User: My target is an FeS cluster biogenesis domain-containing protein from Candidatus Lambdaproteobacteria. How does my antibody Fv sit on it?

Target: MFVITQRAAEQFLAALQEMPEEGLALRIFARRAEKGMAYNMGFDKAQAGDLEYQISGINVVVDPETDHNVTDMMIDFGQLDGAEQFIFANPQDQDPETCGSTAGSSSCGSGCTCG

Starting design: VH: EVQLVESGGGLVQPGGSLRLSCAASGYTDNRFYINWVRQAPGKGLEWVGDIYISKGGTNYNQNFKDRFTISRDKSKNTAYLQMNSLRAEDTAVYYCARALPYKNEGLYMDYWGQGTLVTVSS VL: DIQMTQSPSSLSASVGDRVTITCRASESLLNNGKNYLNWFQQKPGKAPKLLIYSASNLQSGVPSRFSGSGSGTDFTLTISSLQPEDFATYYCHQFFSTEYAFGQGTKVEIK

Predicted structure:
């Protein structure tokens, strides 16, 4: 299970207020990729097979693999890469630059076996 | 043991600039927040802003956003506070404080450095 | 922006006294059953120390004479039996909005 900060929750609630449909949930999708975790988010209705949560006042749906991948994650919101965006603070999302020495970034990118 | 050490404080003239550092030692992981908090002499605590060390995302007290910039070097687990256009009222002890992300929105400032003094005076 | 107001600004008390400090927020800090309020202790010349997180949870290593209560906009820090080492300034802190904020502090003096 994961958490959403109040800062992030305000953004999701504002977006939901703009939607024409009622009964929408926040869908989160997370899969391991070659360079950590890839995330996608959107609004839709719950489907058969979804795991359903209420987090920070938001109805959230995930598939079972995403549920595993986002365990103990936090979603925050702030300035990142010159823009306001969501920040995924996930203990399972390995940062390649923490696995190797500061000398030779290619050795960290190719030589790290972080799980 | 985990430790946070602020450095870079000192005497600076009004209008000047100064960069503070907050070095986190005893960590092998960059998945934590650093908060900057200041305290003017005889006054209370004032939150300046925070940064997530891994990704670099920031949030600011709007009173400082135009003059102060928070950045980091994630390979050194170090946060920076760049202060520009300094004024006498910016004289304070500047602390950094760590928060860990975990279940139930646990961004609690549970570890603090000793502080570094910035004096803005002619 | 959420304004945080503490009362009183200072107090004097004797060892063994029960001490109560209040904190009021200009907006509710409650969302989904959680109050986004912490309490900190700061002794002279030292950095602040976390005492209570999320209104009522005692931080590890903090003596059980400290407790927090309240919800929404009104919060209380209680010291059930004041000790000489409790001479300090106490701050409430909200982490609900995008701009975190502290109360102005309450100085506790031991007679």
């Amino acid at each position: 299970m994961f958490v959403i900060t109040q800062r992030a929750a305000e953004q999701f609630l504002a977006a939901l207020q703009e939607m024409p449909e009622e009964g929408l949930a926040l869908r989160i999708f997370a899969r391991r990729a070659e360079k950590g975790m890839a995330y996608n988010m959107g609004f839709d209705k719950a489907q058969a097979g979804d795991l359903e949560y209420q987090i920070s006042g938001i109805n959230v749906v995930v598939d079972p693999e995403t549920d595993h991948n986002v365990t103990d994650m936090m979603i925050d919101f702030g300035q990142l890469d010159g823009a306001e965006q969501f920040i995924f603070a996930n203990p399972q999302d390995q940062d390649p630059e923490t696995c190797g020495s500061t000398a030779g970034s290619s050795s960290c990118g190719s030589g790290c076996t972080c799980g | 043991e985990v430790q946070l050490v602020e450095s870079g404080g000192g005497l600076v003239q009004p209008g000047g600039s100064l960069r503070l550092s907050c070095a986190a030692s005893g960590y092998t992981d960059n998945r934590f927040y650093i908060n900057w908090v200041r305290q003017a002499p005889g006054k209370g605590l004032e939150w300046v802003g925070d940064i997530y060390i891994s990704k670099g995302g920031t949030n600011y007290n709007q009173n400082f956003k135009d003059r102060f910039t928070i950045s980091r070097d994630k390979s050194k687990n170090t946060a920076y506070l760049q202060m520009n256009s300094l004024r006498a009222e910016d004289t304070a002890v500047y602390y950094c404080a760590r928060a860990l992300p975990y279940k139930n929105e646990g961004l609690y400032m549970d570890y603090w450095g000793q502080g570094t003094l910035v004096t803005v005076s002619s | 922006d959420i304004q945080m107001t503490q009362s009183p600004s200072s107090l004097s008390a004797s060892v063994g006294d029960r001490v109560t400090i209040t904190c009021r927020a200009s907006e509710s800090l409650l969302n989904n059953g959680k109050n986004y309020l912490n309490w900190f202790q700061q002794k002279p010349g030292k950095a602040p120390k976390l005492l209570i997180y999320s209104a009522s949870n005692l931080q590890s290593g903090v003596p059980s004479r400290f407790s927090g209560s309240g919800s929404g906009t009104d919060f209380t820090l209680t010291i059930s039996s004041l000790q000489p080492e409790d001479f300090a300034t106490y701050y409430c802190h909200q982490f609900f909005s995008t701009e975190y904020a502290f109360g102005q502090g309450t100085k506790v003096e031991i007679k």

Model: Numbering each chain sequentially, the Fv surrounds target Arg7 with a salt bridge from heavy-chain Asp50 and packing from heavy-chain Asn59 and light-chain Thr98 and Tyr100. Heavy-chain loops also cover target Met74, Ile87 and Ala89, while light-chain loops reach target Gln6 and Ser56. All structures and effects here come from computed predictions, not measurements.

User: So if I introduce heavy-chain Glu105→Asp, does binding go down?

Model: No, predicted binding goes up sharply, and this becomes the parent for further trials. In CDR-H3, Glu105 rests against target Val3, whereas Asp makes no lasting contact. The pose shifts, bringing heavy-chain Tyr52 onto target Met74 and letting heavy-chain Tyr102 hydrogen-bond to the target's Asp72 backbone. The shorter side chain may permit a better fit elsewhere.

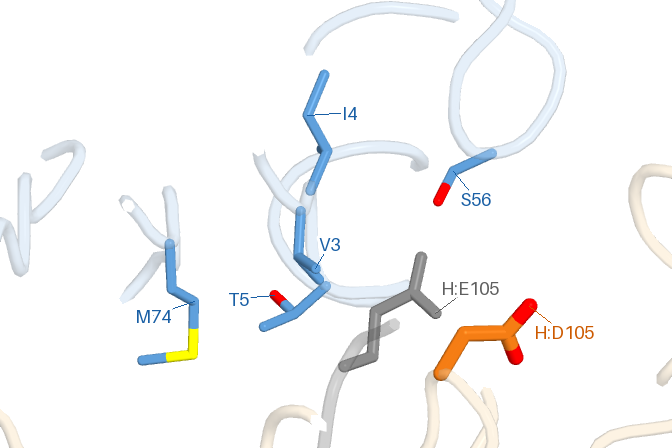
Heavy-chain Glu105→Asp, old side chain gray and new orange, with target residues including Val3 and Met74 in blue. Each close-up shows one of several predicted models, with close polar atoms joined by dashes; a bond that most other predictions lack is treated as absent in the text.

User: Is light-chain Tyr100→His predicted to improve on the parent?

Model: No, it is a large predicted step backward. This CDR-L3 tyrosine lies against target Arg7; histidine only grazes it, and the pose moves. The larger ring probably supports the arginine better.

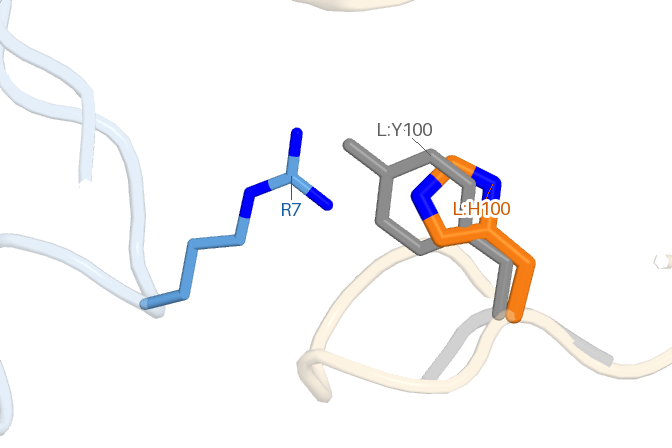
Light-chain Tyr100→His beside target Arg7, with the old binder overlaid on the new pose.

User: If heavy-chain Asp29→Ser + light-chain Tyr36→Phe + light-chain Ser97→Gly were made, would binding suffer?

Model: Yes, modelled binding suffers badly. Light-chain position 36 loses its packing against target Gln6, and position 97 its faint contact with target Glu10. Heavy-chain position 29 has no stable contact either way. No single substitution can be blamed.

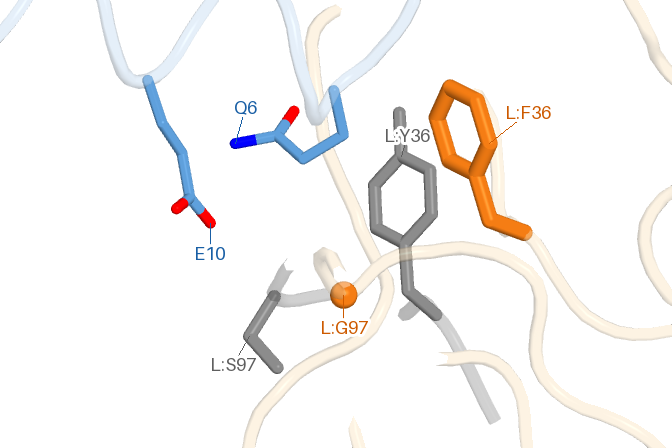
Light-chain Ser97→Gly + Tyr36→Phe with target Gln6 and Glu10.

User: Is binding impaired by heavy-chain Gly57→His + heavy-chain Leu107→Met + light-chain Tyr36→Leu?

Model: Yes, it is predicted to be impaired. The histidine covers target Gly78 through Leu80 and Ile87 and hydrogen-bonds to Gln85, while the methionine meets target Met74. However, light-chain position 36 again lets go of target Gln6, and the pose changes. New contacts need not add up to a gain.

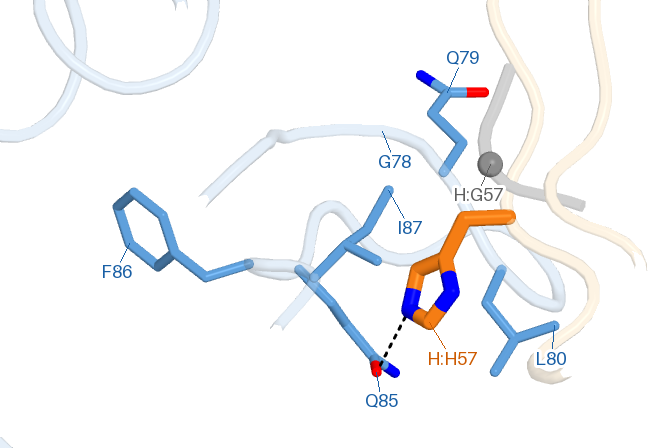
Heavy-chain Gly57→His near target Gln79, Gln85 and Ile87.

User: Is binding diminished in the light-chain Asn32→Asp variant?

Model: Yes, computed binding is greatly diminished. In CDR-L1, Asn32 sits against target Ser56 and Gly57; Asp only skims target Gln54 through Ser56 as the Fv shifts. In this parent, the charged replacement appears to seat poorly.

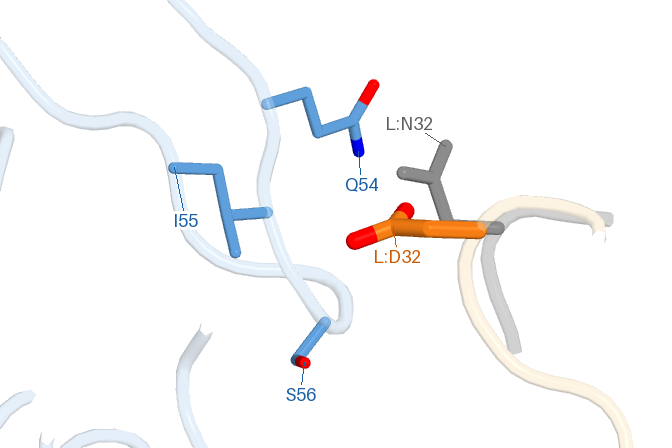
Light-chain Asn32→Asp near target Gln54, Ile55 and Ser56, with the old binder overlaid on the new pose.

User: Does heavy-chain Gly57→Ile compromise recognition of the target?

Model: No, predicted recognition is about the same, so the parent stays. Where glycine offers CDR-H2 little contact, isoleucine nestles against target Gly78, Gln79, Gln85 and Ile87. The altered pose costs heavy-chain Tyr52 and Lys55 some packing, which may cancel the benefit.

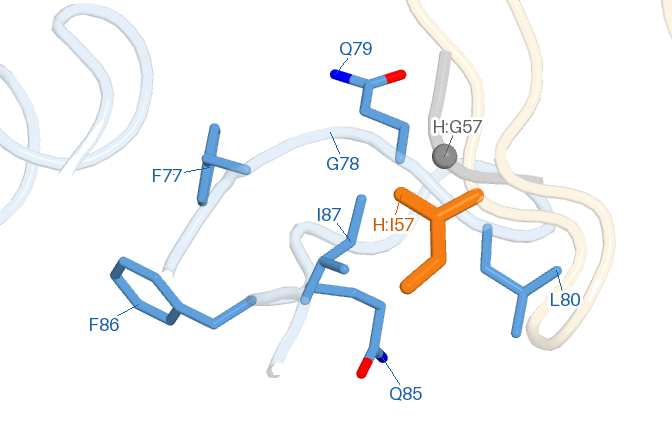
Heavy-chain Gly57→Ile near target Gly78, Gln79, Gln85 and Ile87.

User: So if I introduce heavy-chain Asp50→Gly, does binding go down?

Model: Yes, predicted binding drops steeply. Glycine removes the CDR-H2 salt bridge to target Arg7, and the Fv repositions. That suggests the arginine needs a negative partner here.

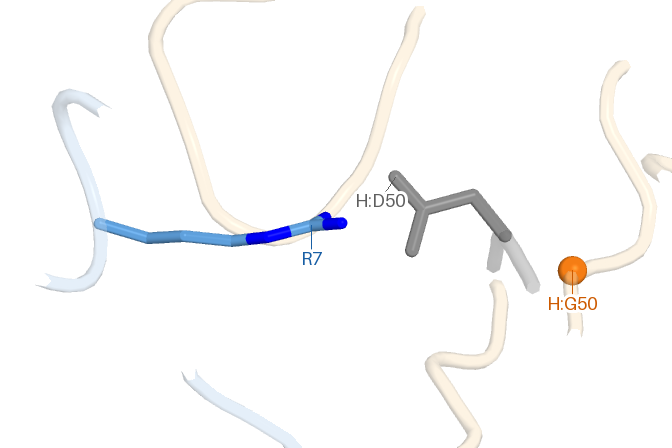
Heavy-chain Asp50→Gly with target Arg7.

User: Is light-chain Asn57→Ser expected to improve on the parent?

Model: No, the predictions are roughly equal, and it is not kept. Neither side chain at this CDR-L2 position steadily touches the target.

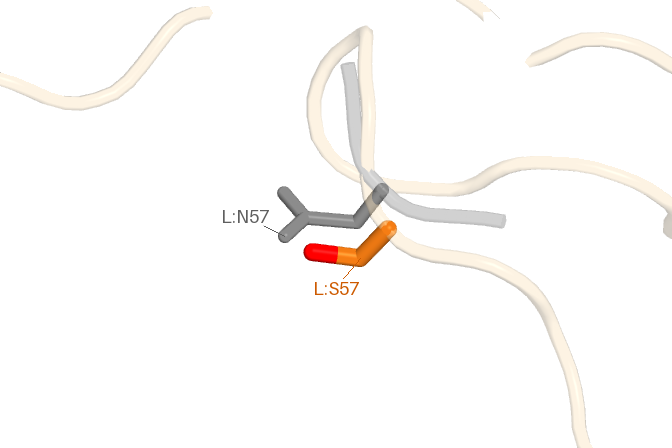
Light-chain Asn57→Ser, with no target residue near enough to draw.

User: If heavy-chain Tyr33→His were made, would binding suffer?

Model: Yes, binding is expected to suffer. Both CDR-H1 rings touch target Met74 and hydrogen-bond to target Asp76, and histidine adds a hydrogen bond to target Arg7. The contacts do not explain the decline.

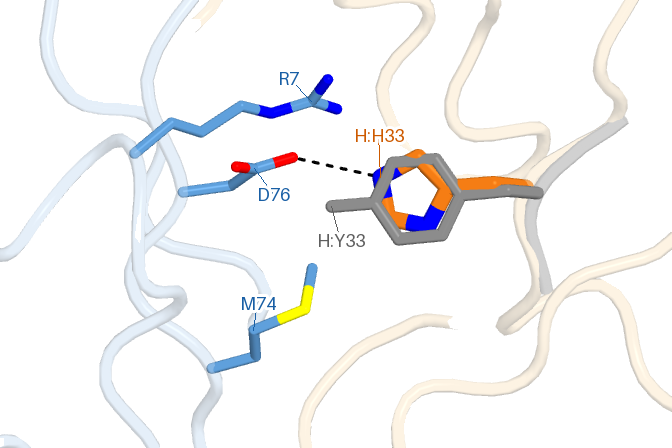
Heavy-chain Tyr33→His near target Arg7, Met74 and Asp76, with the old binder overlaid on the new pose.

User: Is binding impaired by light-chain Phe95→Tyr?

Model: Yes, modelled binding is severely impaired. In CDR-L3, phenylalanine brushes target Gln6, while tyrosine has no persistent contact. Heavy-chain Lys55 leaves target Ala89, and heavy-chain Leu107 gains target Thr5. These modest changes leave so large a loss unexplained.

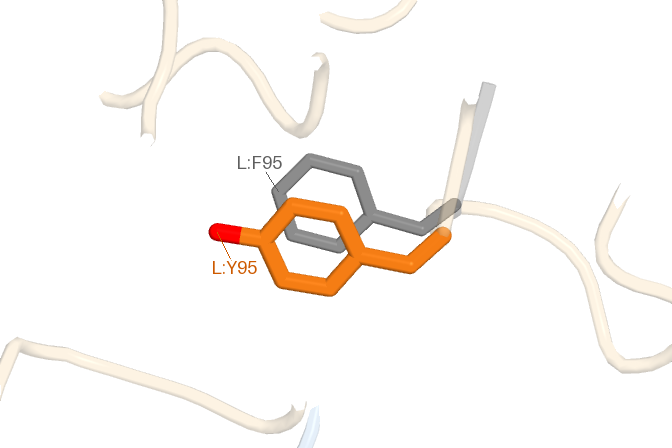
Light-chain Phe95→Tyr, with no target residue close enough to show.

User: Is binding diminished with heavy-chain Asn59→Lys + light-chain Thr98→Leu + light-chain Tyr100→Ile?

Model: Yes, predicted binding is greatly diminished, and the Fv cannot be placed reliably. All three original residues press against target Arg7, and the asparagine also hydrogen-bonds to the target's Phe77 backbone. Reshaping that pocket while adding positive charge is a plausible cause, but the new contacts are unknown.

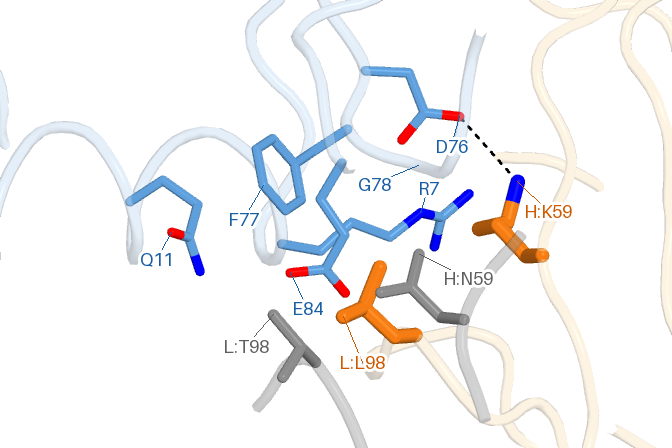
Heavy-chain Asn59→Lys + light-chain Thr98→Leu with target residues including Arg7 and Phe77.

User: Does heavy-chain Tyr33→Arg + Tyr52→Thr + Thr58→Phe compromise recognition?

Model: Yes, predicted recognition is compromised. The new arginine forms a salt bridge with target Asp76 but approaches the positive target Arg7. Threonine loses the tyrosine's packing against target Met74 and Ala89. Phenylalanine keeps the backbone hydrogen bond to target Gln79 and adds packing there. Repulsion and the missing ring at position 52 may both contribute.

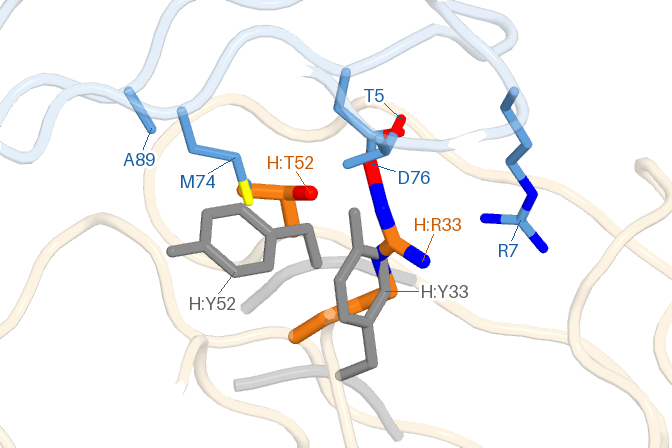
Heavy-chain Tyr33→Arg + Tyr52→Thr near target Arg7, Met74, Asp76 and Ala89.

User: So if I introduce heavy-chain Gly57→Ile + heavy-chain Asp105→Ser + light-chain Asn32→Asp, does binding go down?

Model: No, predicted binding goes up, making this the parent. In a shifted pose, isoleucine again covers target Gly78, Gln79, Gln85 and Ile87. Light-chain Asp32 now rests against target Ile55 and hydrogen-bonds to the target's Ser56 backbone. Heavy-chain position 105 still lacks stable contacts. Alone, the isoleucine is neutral and the light-chain aspartate very harmful, while the serine is untested, so credit belongs to the combination.

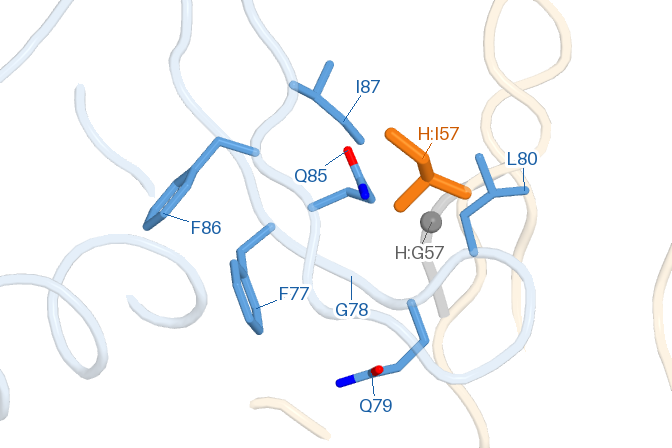
Heavy-chain Gly57→Ile among target Gly78, Gln79, Gln85 and Ile87.

User: Is heavy-chain Asn59→Gly + light-chain Asp32→Phe + light-chain Ser97→Val predicted to improve on this parent?

Model: No, the prediction is a large step backward. Glycine gives up the hydrogen bond to target Phe77 and most contact with target Arg7. That arginine also loses its hydrogen bond from light-chain Tyr100 and its slight contact with light-chain position 97. Phenylalanine trades target Ile55 and Ser56 for Gln54. The individual effects cannot be separated.

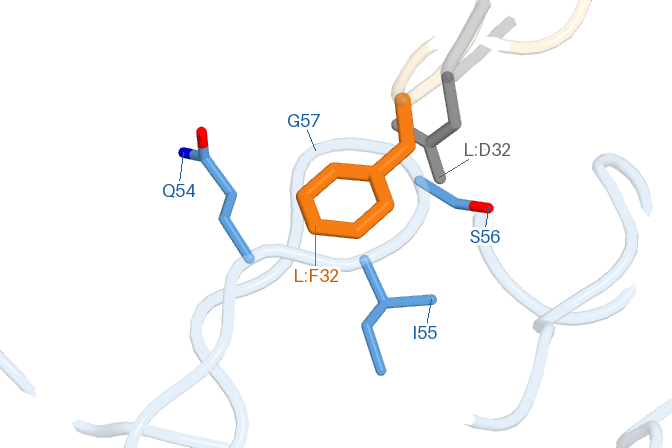
Light-chain Asp32→Phe beside target Gln54 through Gly57.

User: Which design is best overall?

Model: The one carrying heavy-chain Gly57→Ile + heavy-chain Glu105→Ser + light-chain Asn32→Asp relative to the start. Its interface is confidently modelled, and its predicted binding is far better than the starting design's.

Sequence: VH: EVQLVESGGGLVQPGGSLRLSCAASGYTDNRFYINWVRQAPGKGLEWVGDIYISKGITNYNQNFKDRFTISRDKSKNTAYLQMNSLRAEDTAVYYCARALPYKNSGLYMDYWGQGTLVTVSS VL: DIQMTQSPSSLSASVGDRVTITCRASESLLNDGKNYLNWFQQKPGKAPKLLIYSASNLQSGVPSRFSGSGSGTDFTLTISSLQPEDFATYYCHQFFSTEYAFGQGTKVEIK

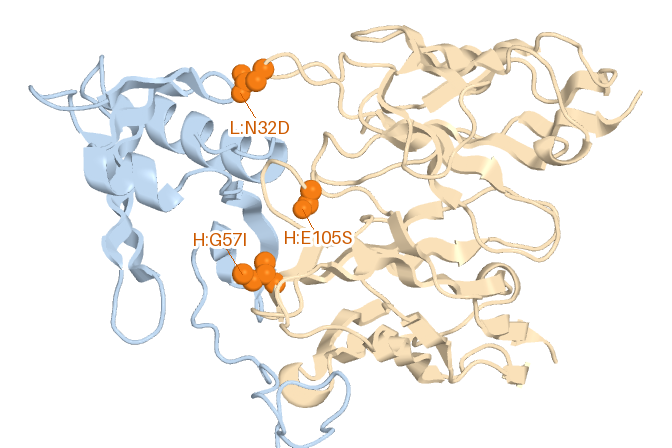
The final complex, target pale blue and binder pale orange, with substituted side chains as orange spheres.

User: What does this target want from a binder?

Model: The predictions favor enclosing target Arg7 with acidic heavy-chain Asp50, aromatic light-chain Tyr100 and probably neutral, polar heavy-chain Asn59. They prefer heavy-chain Tyr33 at target Asp76, light-chain Phe95 over tyrosine and, less certainly, heavy-chain Tyr52 and light-chain Tyr36 for packing.

They also favor a short side chain at heavy-chain position 105. Hydrophobic heavy-chain Ile57 and acidic light-chain Asp32 come out ahead only together with heavy-chain Ser105. They argue against stripping target Arg7 of its salt bridge or packing and, more tentatively, against placing positive charge beside it.